# Reading an antibody interface on a DUF1697 protein

The target is an archaeal DUF1697 domain-containing protein: MDRGVAFIRGIGMFGRNNYRKEEILECLDQIKSFRIVGMYGNDNVIFEKEGMHYASAGKAIEDALERKFGKKFYVTTRSISTIKAIAEKFGNQML

The starting binder is an antibody Fv: VH: QVQLVQSGAEVKKPGASVKVSCKGSGYTFTNHIIHWVRQAPGQRLEWIGEIDPENGETRYNQKFKGRVTLTVDISASTAYMELSSLRSEDTAVYYCARSMKQLPFEDIWGQGTLVTVSS VL: DVVMTQSPLSLPVTPGEPASISCRSSQSLQYSEGFSYLNWYLQKPGQSPQLLIYGMIFQFSGVPDRFSGSGSGTDFTLKISRVEAEDVGVYYCMQLLQTPYTFGQGTKVEIK

The predicted pose of the binder on its target:
């Protein structure tokens, strides 16, 4: 079970001020190829996958958001271990 | 506006049945699970069961085995809970709540329906 | 069934002060390292329950930042960094790992 973080860019960029967390989560809840664990802030999504590449998970999120909202979103994914290693290098504990 | 609206209060005698409705609006009804939860006076919240409106699949708290039936009418965006063989201990406020299918949390709750069972 | 135990059952508070509510499960709620199927709800007087925290740590949409959740597989805490008058009501933890899903007894928070 691989855990990652998806960083979603473009939320709020189109003059609508924000997409609500529950709207994002409702959209992502429909994805069947991996599991959404939860959301930090308005644009950071924790997920779990088996056997899927992180880039494929990011692409699935982009595609789901575009289908729902009619706008292109850009999603960067990182493993939890990568985020943890970065946090330890800078002296902070991060999820 | 996402909301769940329940039918009005009921007064029943022991041995009767009650059917509470829960109408969803402002969202795609089949994209969420409907849970039923009750709260007797002075008691904790108690989970009764859930139904997936997309396929009609149900799960029940075994405590209510044989007495509860959950159904949906997709065309009316309405879920129903029927509780039979009522006892005085079934006096409670009954809530419906929706949850996402993979994320296990109830984010929207109905206003509650008081069911009173008395002789 | 998973037994959920809250403490305290009654919590009188002074506005502006921190508050902390404990919830303990009879078995682990962990489904993944660092994540547990544990939610917190607030039932304000005369209202239906409302979601505050899901998955032990995640704030629900529109919930003020003064609410935070933490815990392990069996021990969970809801913290309010500065209590406001609107925070009065009964707080419930709920496990969603296995059916039947179960709630704690509730913690009544009230202004003293």
């Amino acid at each position: 079970m691989d855990r990652g973080v998806a960083f979603i860019r473009g939320i709020g960029m189109f003059g609508r001020n924000n997409y609500r967390k529950e709207e994002i989560l409702e959209c992502l809840d429909q994805i069947k190829s991996f599991r959404i664990v939860g959301m930090y802030g308005n644009d950071n999504v924790i997920f779990e996958k088996e056997g899927m590449h992180y880039a494929s998970a990011g692409k699935a999120i982009e595609d789901a958001l575009e289908r729902k909202f009619g706008k292109k979103f850009y999603v960067t994914t990182r493993s939890i271990s990568t985020i943890k290693a970065i946090a330890e290098k800078f002296g902070n504990q991060m999820l | 506006q996402v909301q769940l609206v329940q039918s009005g209060a009921e007064v029943k005698k022991p041995g009767a049945s009650v059917k509470v409705s829960c109408k969803g609006s402002g969202y795609t009804f089949t994209n969420h699970i409907i849970h039923w939860v009750r709260q007797a006076p002075g008691q904790r919240l108690e989970w009764i069961g859930e139904i997936d409106p997309e396929n009609g699949e149900t799960r029940y708290n075994q405590k209510f085995k044989g007495r509860v039936t959950l159904t949906v009418d997709i065309s009316a965006s309405t879920a129903y809970m029927e509780l039979s063989s009522l006892r005085s201990e079934d006096t409670a406020v009954y809530y419906c709540a929706r949850s996402m299918k993979q994320l296990p949390f109830e984010d929207i709750w109905g206003q509650g329906t008081l069911v009173t069972v008395s002789s | 069934d998973v037994v959920m135990t809250q403490s305290p059952l009654s919590l009188p508070v002074t506005p502006g002060e921190p508050a902390s509510i404990s919830c303990r499960s009879s078995q682990s709620l962990q489904y993944s390292e660092g994540f547990s199927y544990l939610n917190w709800y607030l039932q304000k007087p005369g209202q239906s329950p409302q979601l505050l925290i899901y998955g032990m740590i995640f704030q629900f949409s529109g919930v003020p930042d003064r609410f935070s959740g933490s815990g392990s597989g069996t021990d969970f805490t809801l913290k309010i960094s500065r209590v406001e008058a609107e925070d009065v009501g009964v707080y419930y933890c709920m496990q969603l790992l296995q059916t039947p899903y179960t709630f704690g007894q509730g913690t009544k928070v009230e202004i003293k």

The target site combines a helical stretch, where acidic E22, E26 and D29 surround L25, with strands carrying R3, R35 through Y40, I46 and E48. The heavy chain lies mainly against the helix, while the light chain covers the strands and reaches target E22.

Binder residues are labelled heavy or light and numbered sequentially along each chain. Each variant is compared with the template, the best design so far. All structures and outcomes here are computed predictions, with no experiment to confirm them.

## 1. Heavy M100V

Is binding better after heavy M100V, in CDR-H3, or not?

Result: It is predicted to be far worse, so methionine stays. Heavy M100 rests against target L25, E26 and D29, whereas the valine variant cannot be placed reliably. A shorter side chain that branches next to the backbone probably fits this helical patch poorly.

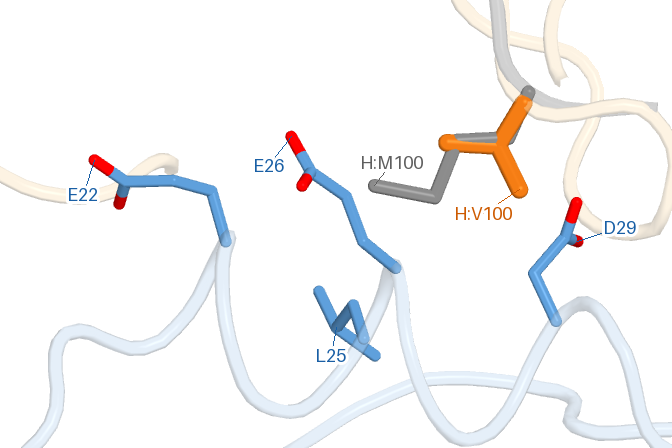
Heavy M100V overlaid on the template pose, with the old side chain gray, the new one orange and target E22, L25, E26 and D29 blue. The close-ups each come from a single predicted structure, whose polar contacts are dashed; the discussion ignores those that don't recur across predictions.

## 2. Light E33D

Is light E33D, in CDR-L1, favourable or unfavourable for binding?

Result: Strongly unfavourable in the prediction. Light E33 hydrogen-bonds to target R3 through its backbone, and with aspartate no dependable complex emerges. Aspartate preserves both the charge and the backbone atoms, so this contact does not explain the loss.

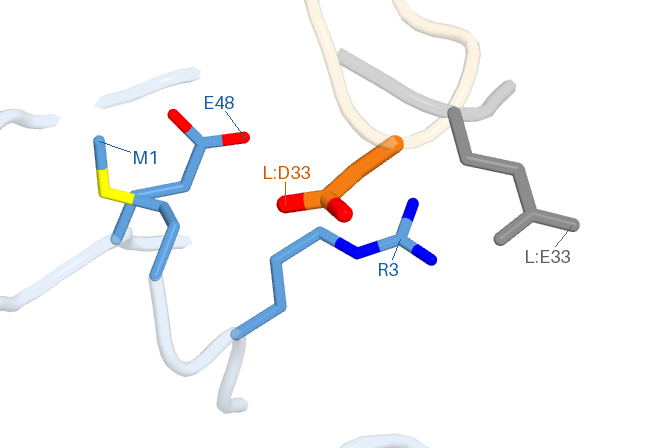
Light E33D overlaid on the template pose, with target M1, R3 and E48.

## 3. Light Y37G

Is light Y37G, also in CDR-L1, worth synthesizing for tighter binding?

Result: No, it is expected to bind worse. The tyrosine hydrogen-bonds to target R35, while the glycine variant's placement is uncertain. Removing the whole side chain may loosen the loop, which could matter more than the bond itself.

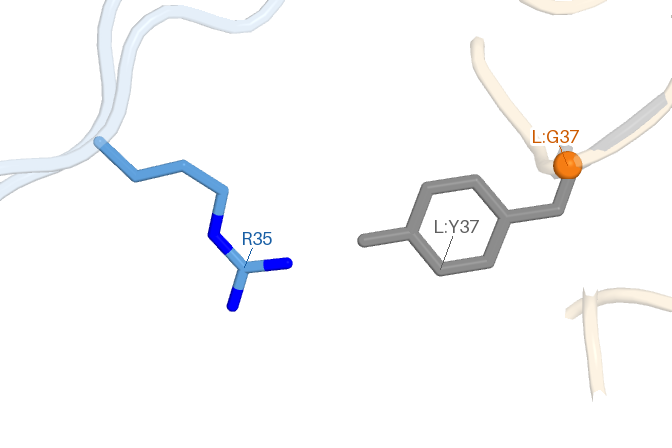
Light Y37G overlaid on the template pose, with target R35.

## 4. Light F60L

Would ordering light F60L, in CDR-L2, give us a better binder?

Result: Yes, a better one is predicted, and it becomes the template. Leucine lies against target E22, as phenylalanine does. Nearby, light Y54 gains contact with target L25, while light S61 adds contact with target R20 and a backbone hydrogen bond to E22. The smaller hydrophobic side chain may let its neighbours settle closer.

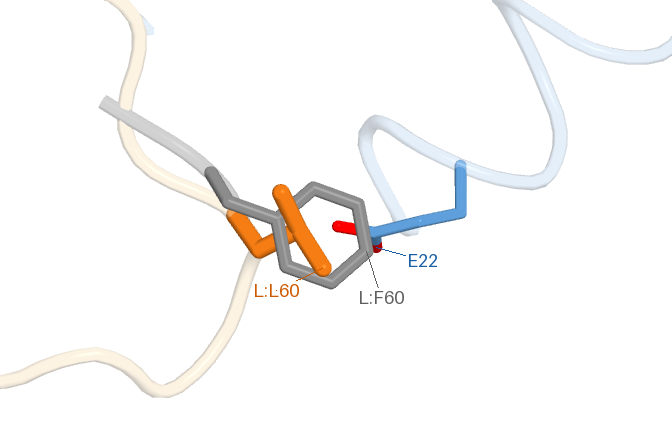
Light F60L, with target E22.

## 5. Light L60Q

At the same position, is the light L60Q version a better binder than the template?

Result: No, it is modelled as poorer, so leucine stays. Glutamine keeps no consistent hold on target E22. Light Y54 and S61 lose their packing against target L25 and R20, respectively, and heavy R98 loses a salt bridge to target E26. A compact nonpolar side chain seems to seat this region better.

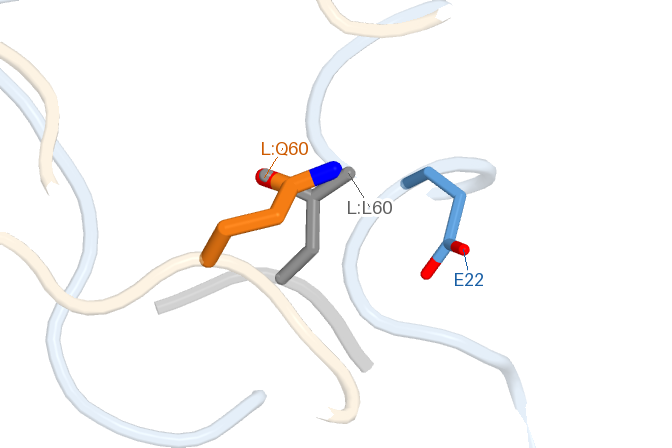
Light L60Q, with target E22.

## 6. Heavy D107L

Which better describes heavy D107L, in CDR-H3: stronger than the template, or weaker?

Result: Far weaker, by prediction. The aspartate only grazes target E22, yet the leucine variant has no trustworthy docked arrangement. So slight a contact explains little; the carboxylate may instead help shape the loop.

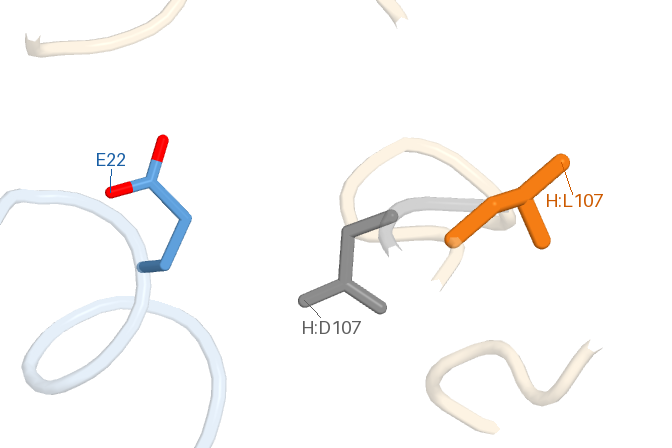
Heavy D107L overlaid on the template pose, with target E22.

## 7. Light S61H

Does binding improve after light S61H, in CDR-L2, or not?

Result: No, computed binding is much worse. Serine touches target R20, hydrogen-bonds to the backbone of K21, and bonds to E22 through both its side chain and its backbone. Histidine leaves the binding geometry unresolved, perhaps because its ring cannot stand in for a small hydroxyl in this network.

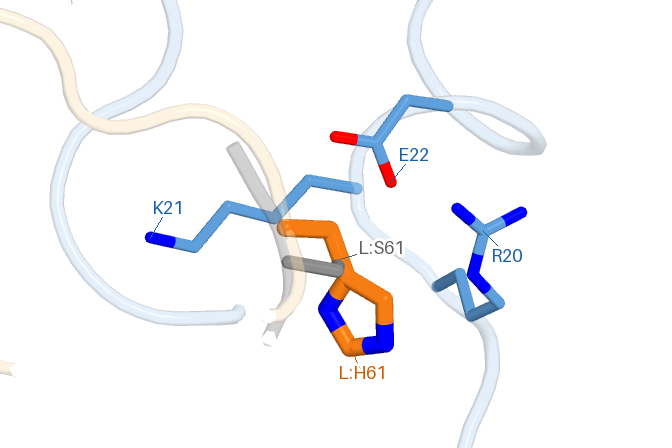
Light S61H overlaid on the template pose, with target R20, K21 and E22.

## 8. Light Y54I

Is the framework replacement light Y54I favourable or unfavourable?

Result: It is predicted to be highly unfavourable. Tyrosine lies against target L25 and G38 and hydrogen-bonds to the backbone of M39. Isoleucine lacks the ring, reach and hydroxyl, which may be why this variant finds no convincing fit.

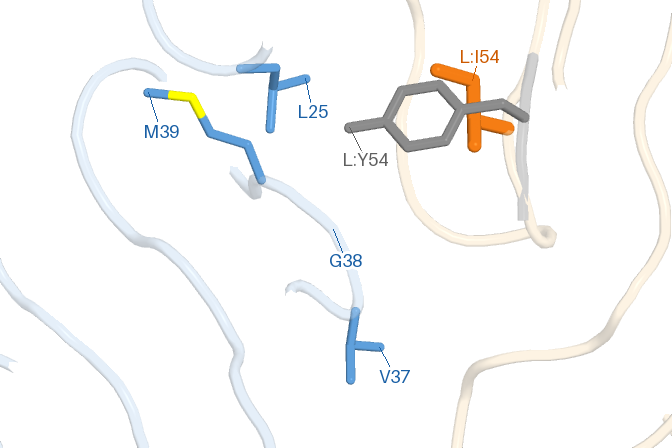
Light Y54I overlaid on the template pose, with target L25, V37, G38 and M39.

## 9. Heavy R98K

If the goal is tighter binding, is heavy R98K, in CDR-H3, worth making?

Result: No, it is expected to bind far worse. Arginine forms a salt bridge with target E26, while the lysine variant cannot be positioned with confidence. Positive charge alone appears insufficient; arginine's broad hydrogen-bonding tip may also support the base of the loop.

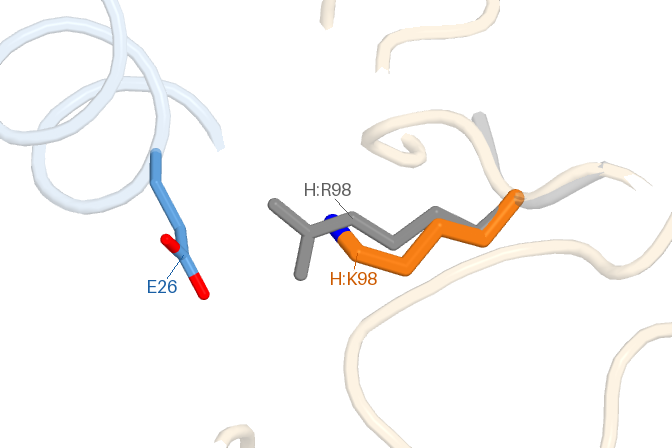
Heavy R98K overlaid on the template pose, with target E26.

## 10. Light S32E

Would ordering light S32E, in CDR-L1, improve on the binder we have?

Result: No, the prediction is a much worse binder. Serine hydrogen-bonds to target R3 and E48, and no reliable interface emerges with glutamate. The longer, negatively charged side chain plausibly crowds this spot and repels target E48.

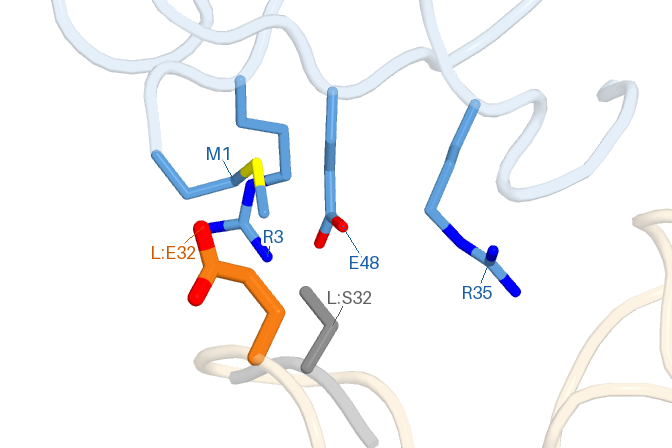
Light S32E, with target M1, R3, R35 and E48.

## 11. Light F58L

Is the version with light F58L, in CDR-L2, a better binder than the template?

Result: No, it is modelled as far poorer. Phenylalanine spreads across target V37, G38, M39, Y40 and I46, whereas the leucine variant has no well-defined placement. This strand surface seems to need a broad, flat ring, which hydrophobicity alone cannot replace.

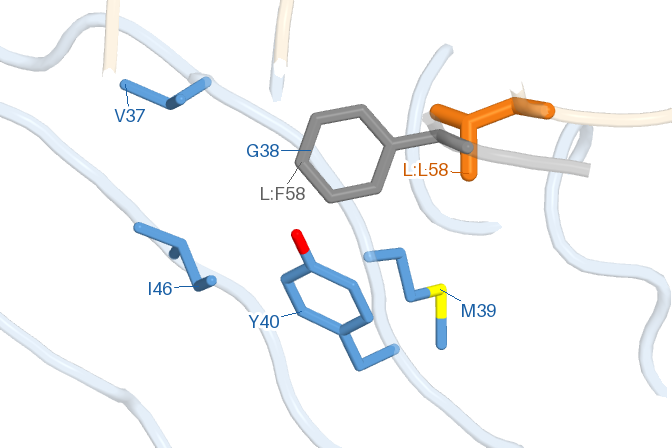
Light F58L, with target V37, G38, M39, Y40 and I46.

## 12. Heavy M100L

Is heavy M100L, in CDR-H3, better described as stronger or weaker than the template?

Result: Stronger in the prediction, and it becomes the template, retaining light F60L. Leucine keeps methionine's contacts with target L25, E26 and D29. Target E26 changes partners, gaining packing and a hydrogen bond from heavy N31 while losing its hydrogen bond to heavy H32 and its salt bridge to heavy R98. Leucine reaches further than valine and is less flexible than methionine, which may suit this patch.

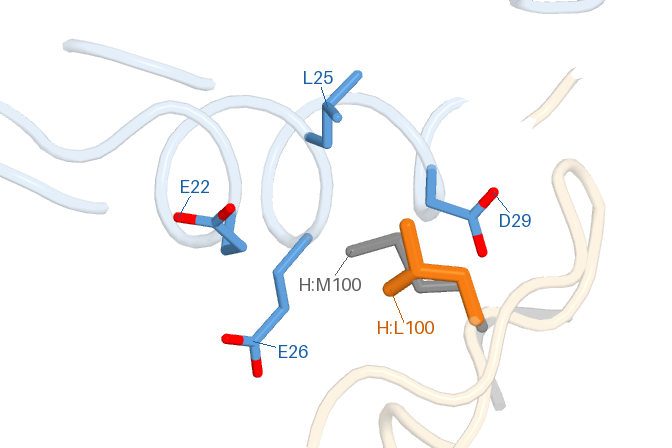
Heavy M100L, with target E22, L25, E26 and D29.

## 13. Light S61Y

Is binding better after light S61Y, or not?

Result: It is predicted to be far worse. In this template, the CDR-L2 serine still hydrogen-bonds to target E22 and the backbone of K21, while tyrosine yields no credible complex. Tyrosine has a hydroxyl too, but its bulky ring probably holds that group too far out.

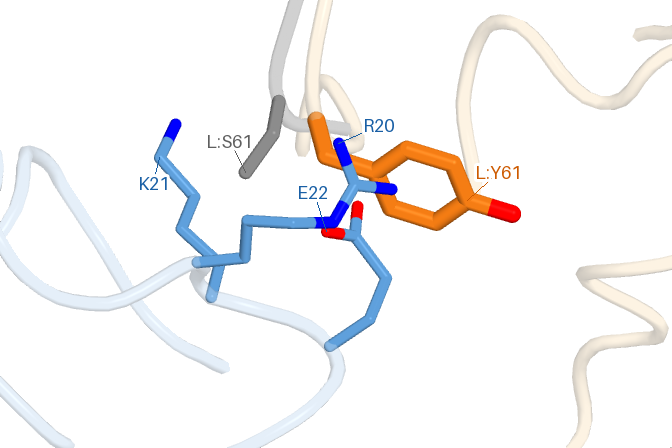
Light S61Y overlaid on the template pose, with target R20, K21 and E22.

## 14. Heavy L103F

Would you call heavy L103F, in CDR-H3, favourable or unfavourable?

Result: Unfavourable for computed binding, so leucine stays. Both residues touch target I36 and bond to D29 through their own backbone, but phenylalanine loses contact with V37. Heavy F105 gains contact with target E22, while light S61 loses its bond to the target K21 backbone. The larger ring may shift how the antibody sits.

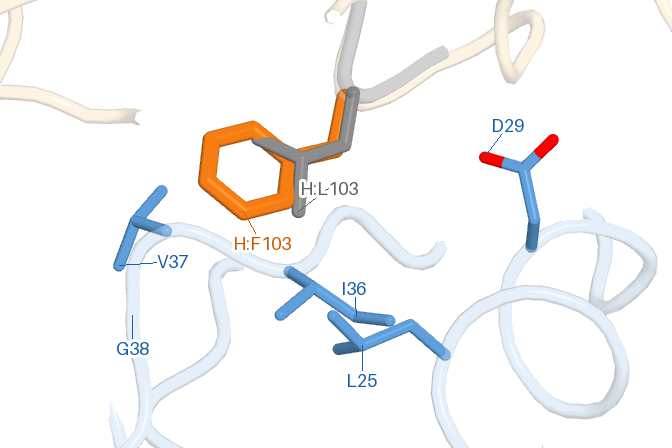
Heavy L103F, with target L25, D29, I36, V37 and G38.

## 15. Light S61A

Is light S61A worth synthesizing if we want tighter binding?

Result: No, binding is expected to be much weaker. Alanine removes the hydroxyl that links CDR-L2 to target E22 and the K21 backbone, and the variant's position on the target is uncertain. Since alanine adds no bulk, the hydroxyl itself appears important.

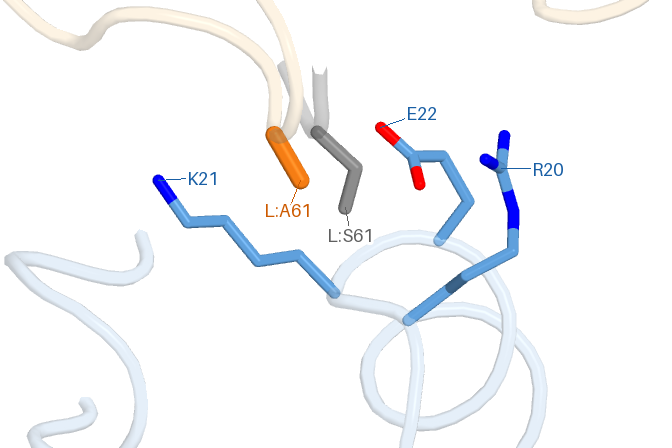
Light S61A overlaid on the template pose, with target R20, K21 and E22.

## 16. Light Y37R

Would ordering light Y37R, in CDR-L1, give us a better binder than we have now?

Result: Yes, it is predicted to bind better and is carried forward. In this template, tyrosine only brushes target R35, and arginine makes no persistent target contact, so the contacts do not explain the gain. Given the glycine result, a substantial side chain may help support the loop.

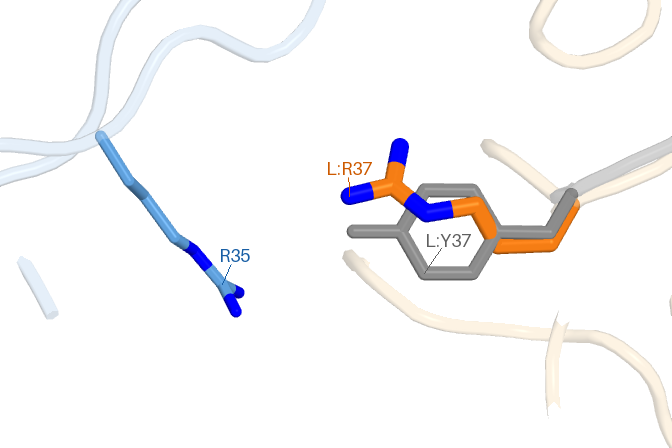
Light Y37R, with target R35.

## What this target wants from a binder

The best design overall carries light F60L, heavy M100L and light Y37R: VH: QVQLVQSGAEVKKPGASVKVSCKGSGYTFTNHIIHWVRQAPGQRLEWIGEIDPENGETRYNQKFKGRVTLTVDISASTAYMELSSLRSEDTAVYYCARSLKQLPFEDIWGQGTLVTVSS VL: DVVMTQSPLSLPVTPGEPASISCRSSQSLQYSEGFSRLNWYLQKPGQSPQLLIYGMIFQLSGVPDRFSGSGSGTDFTLKISRVEAEDVGVYYCMQLLQTPYTFGQGTKVEIK

Its predicted binding is far better than that of the starting design, with moderate confidence in the modelled interface.

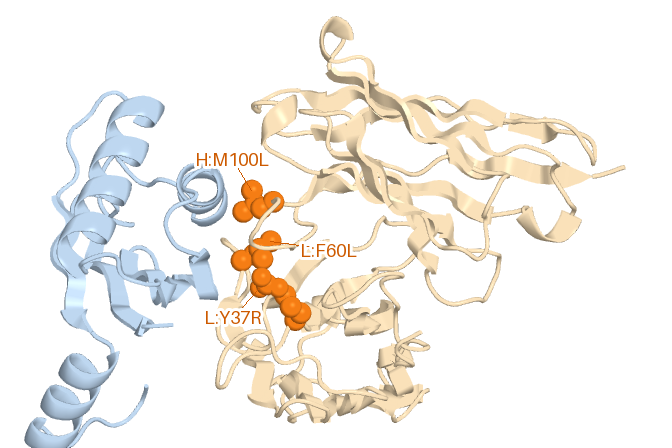
The whole final complex, with the target pale blue, the binder pale orange and the side chains that differ from the start as orange spheres.

Along the helix, the predictions favour leucine at heavy 100, against target L25, E26 and D29, and at light 60, against target E22. They prefer leucine to phenylalanine at heavy 103, in a stretch whose backbone, from heavy K101 to L103, bonds to target D29. At light 61 they favour serine, whose small size and hydroxyl seem to suit target K21 and E22.

Across the strands, they favour aromatic rings at light F58 and Y54, and a small polar serine at light 32, beside target R3 and E48. They also favour heavy R98 and D107 and light E33 and R37, although direct contacts explain these preferences poorly.

The predictions argue against trading those two rings for aliphatic side chains, placing an acid beside target E48, putting glutamine at light 60 or stripping light 37 to glycine. Even conservative replacements deserve caution: heavy M100V, heavy R98K and light E33D each keep their chemical class, yet each sharply weakens predicted binding.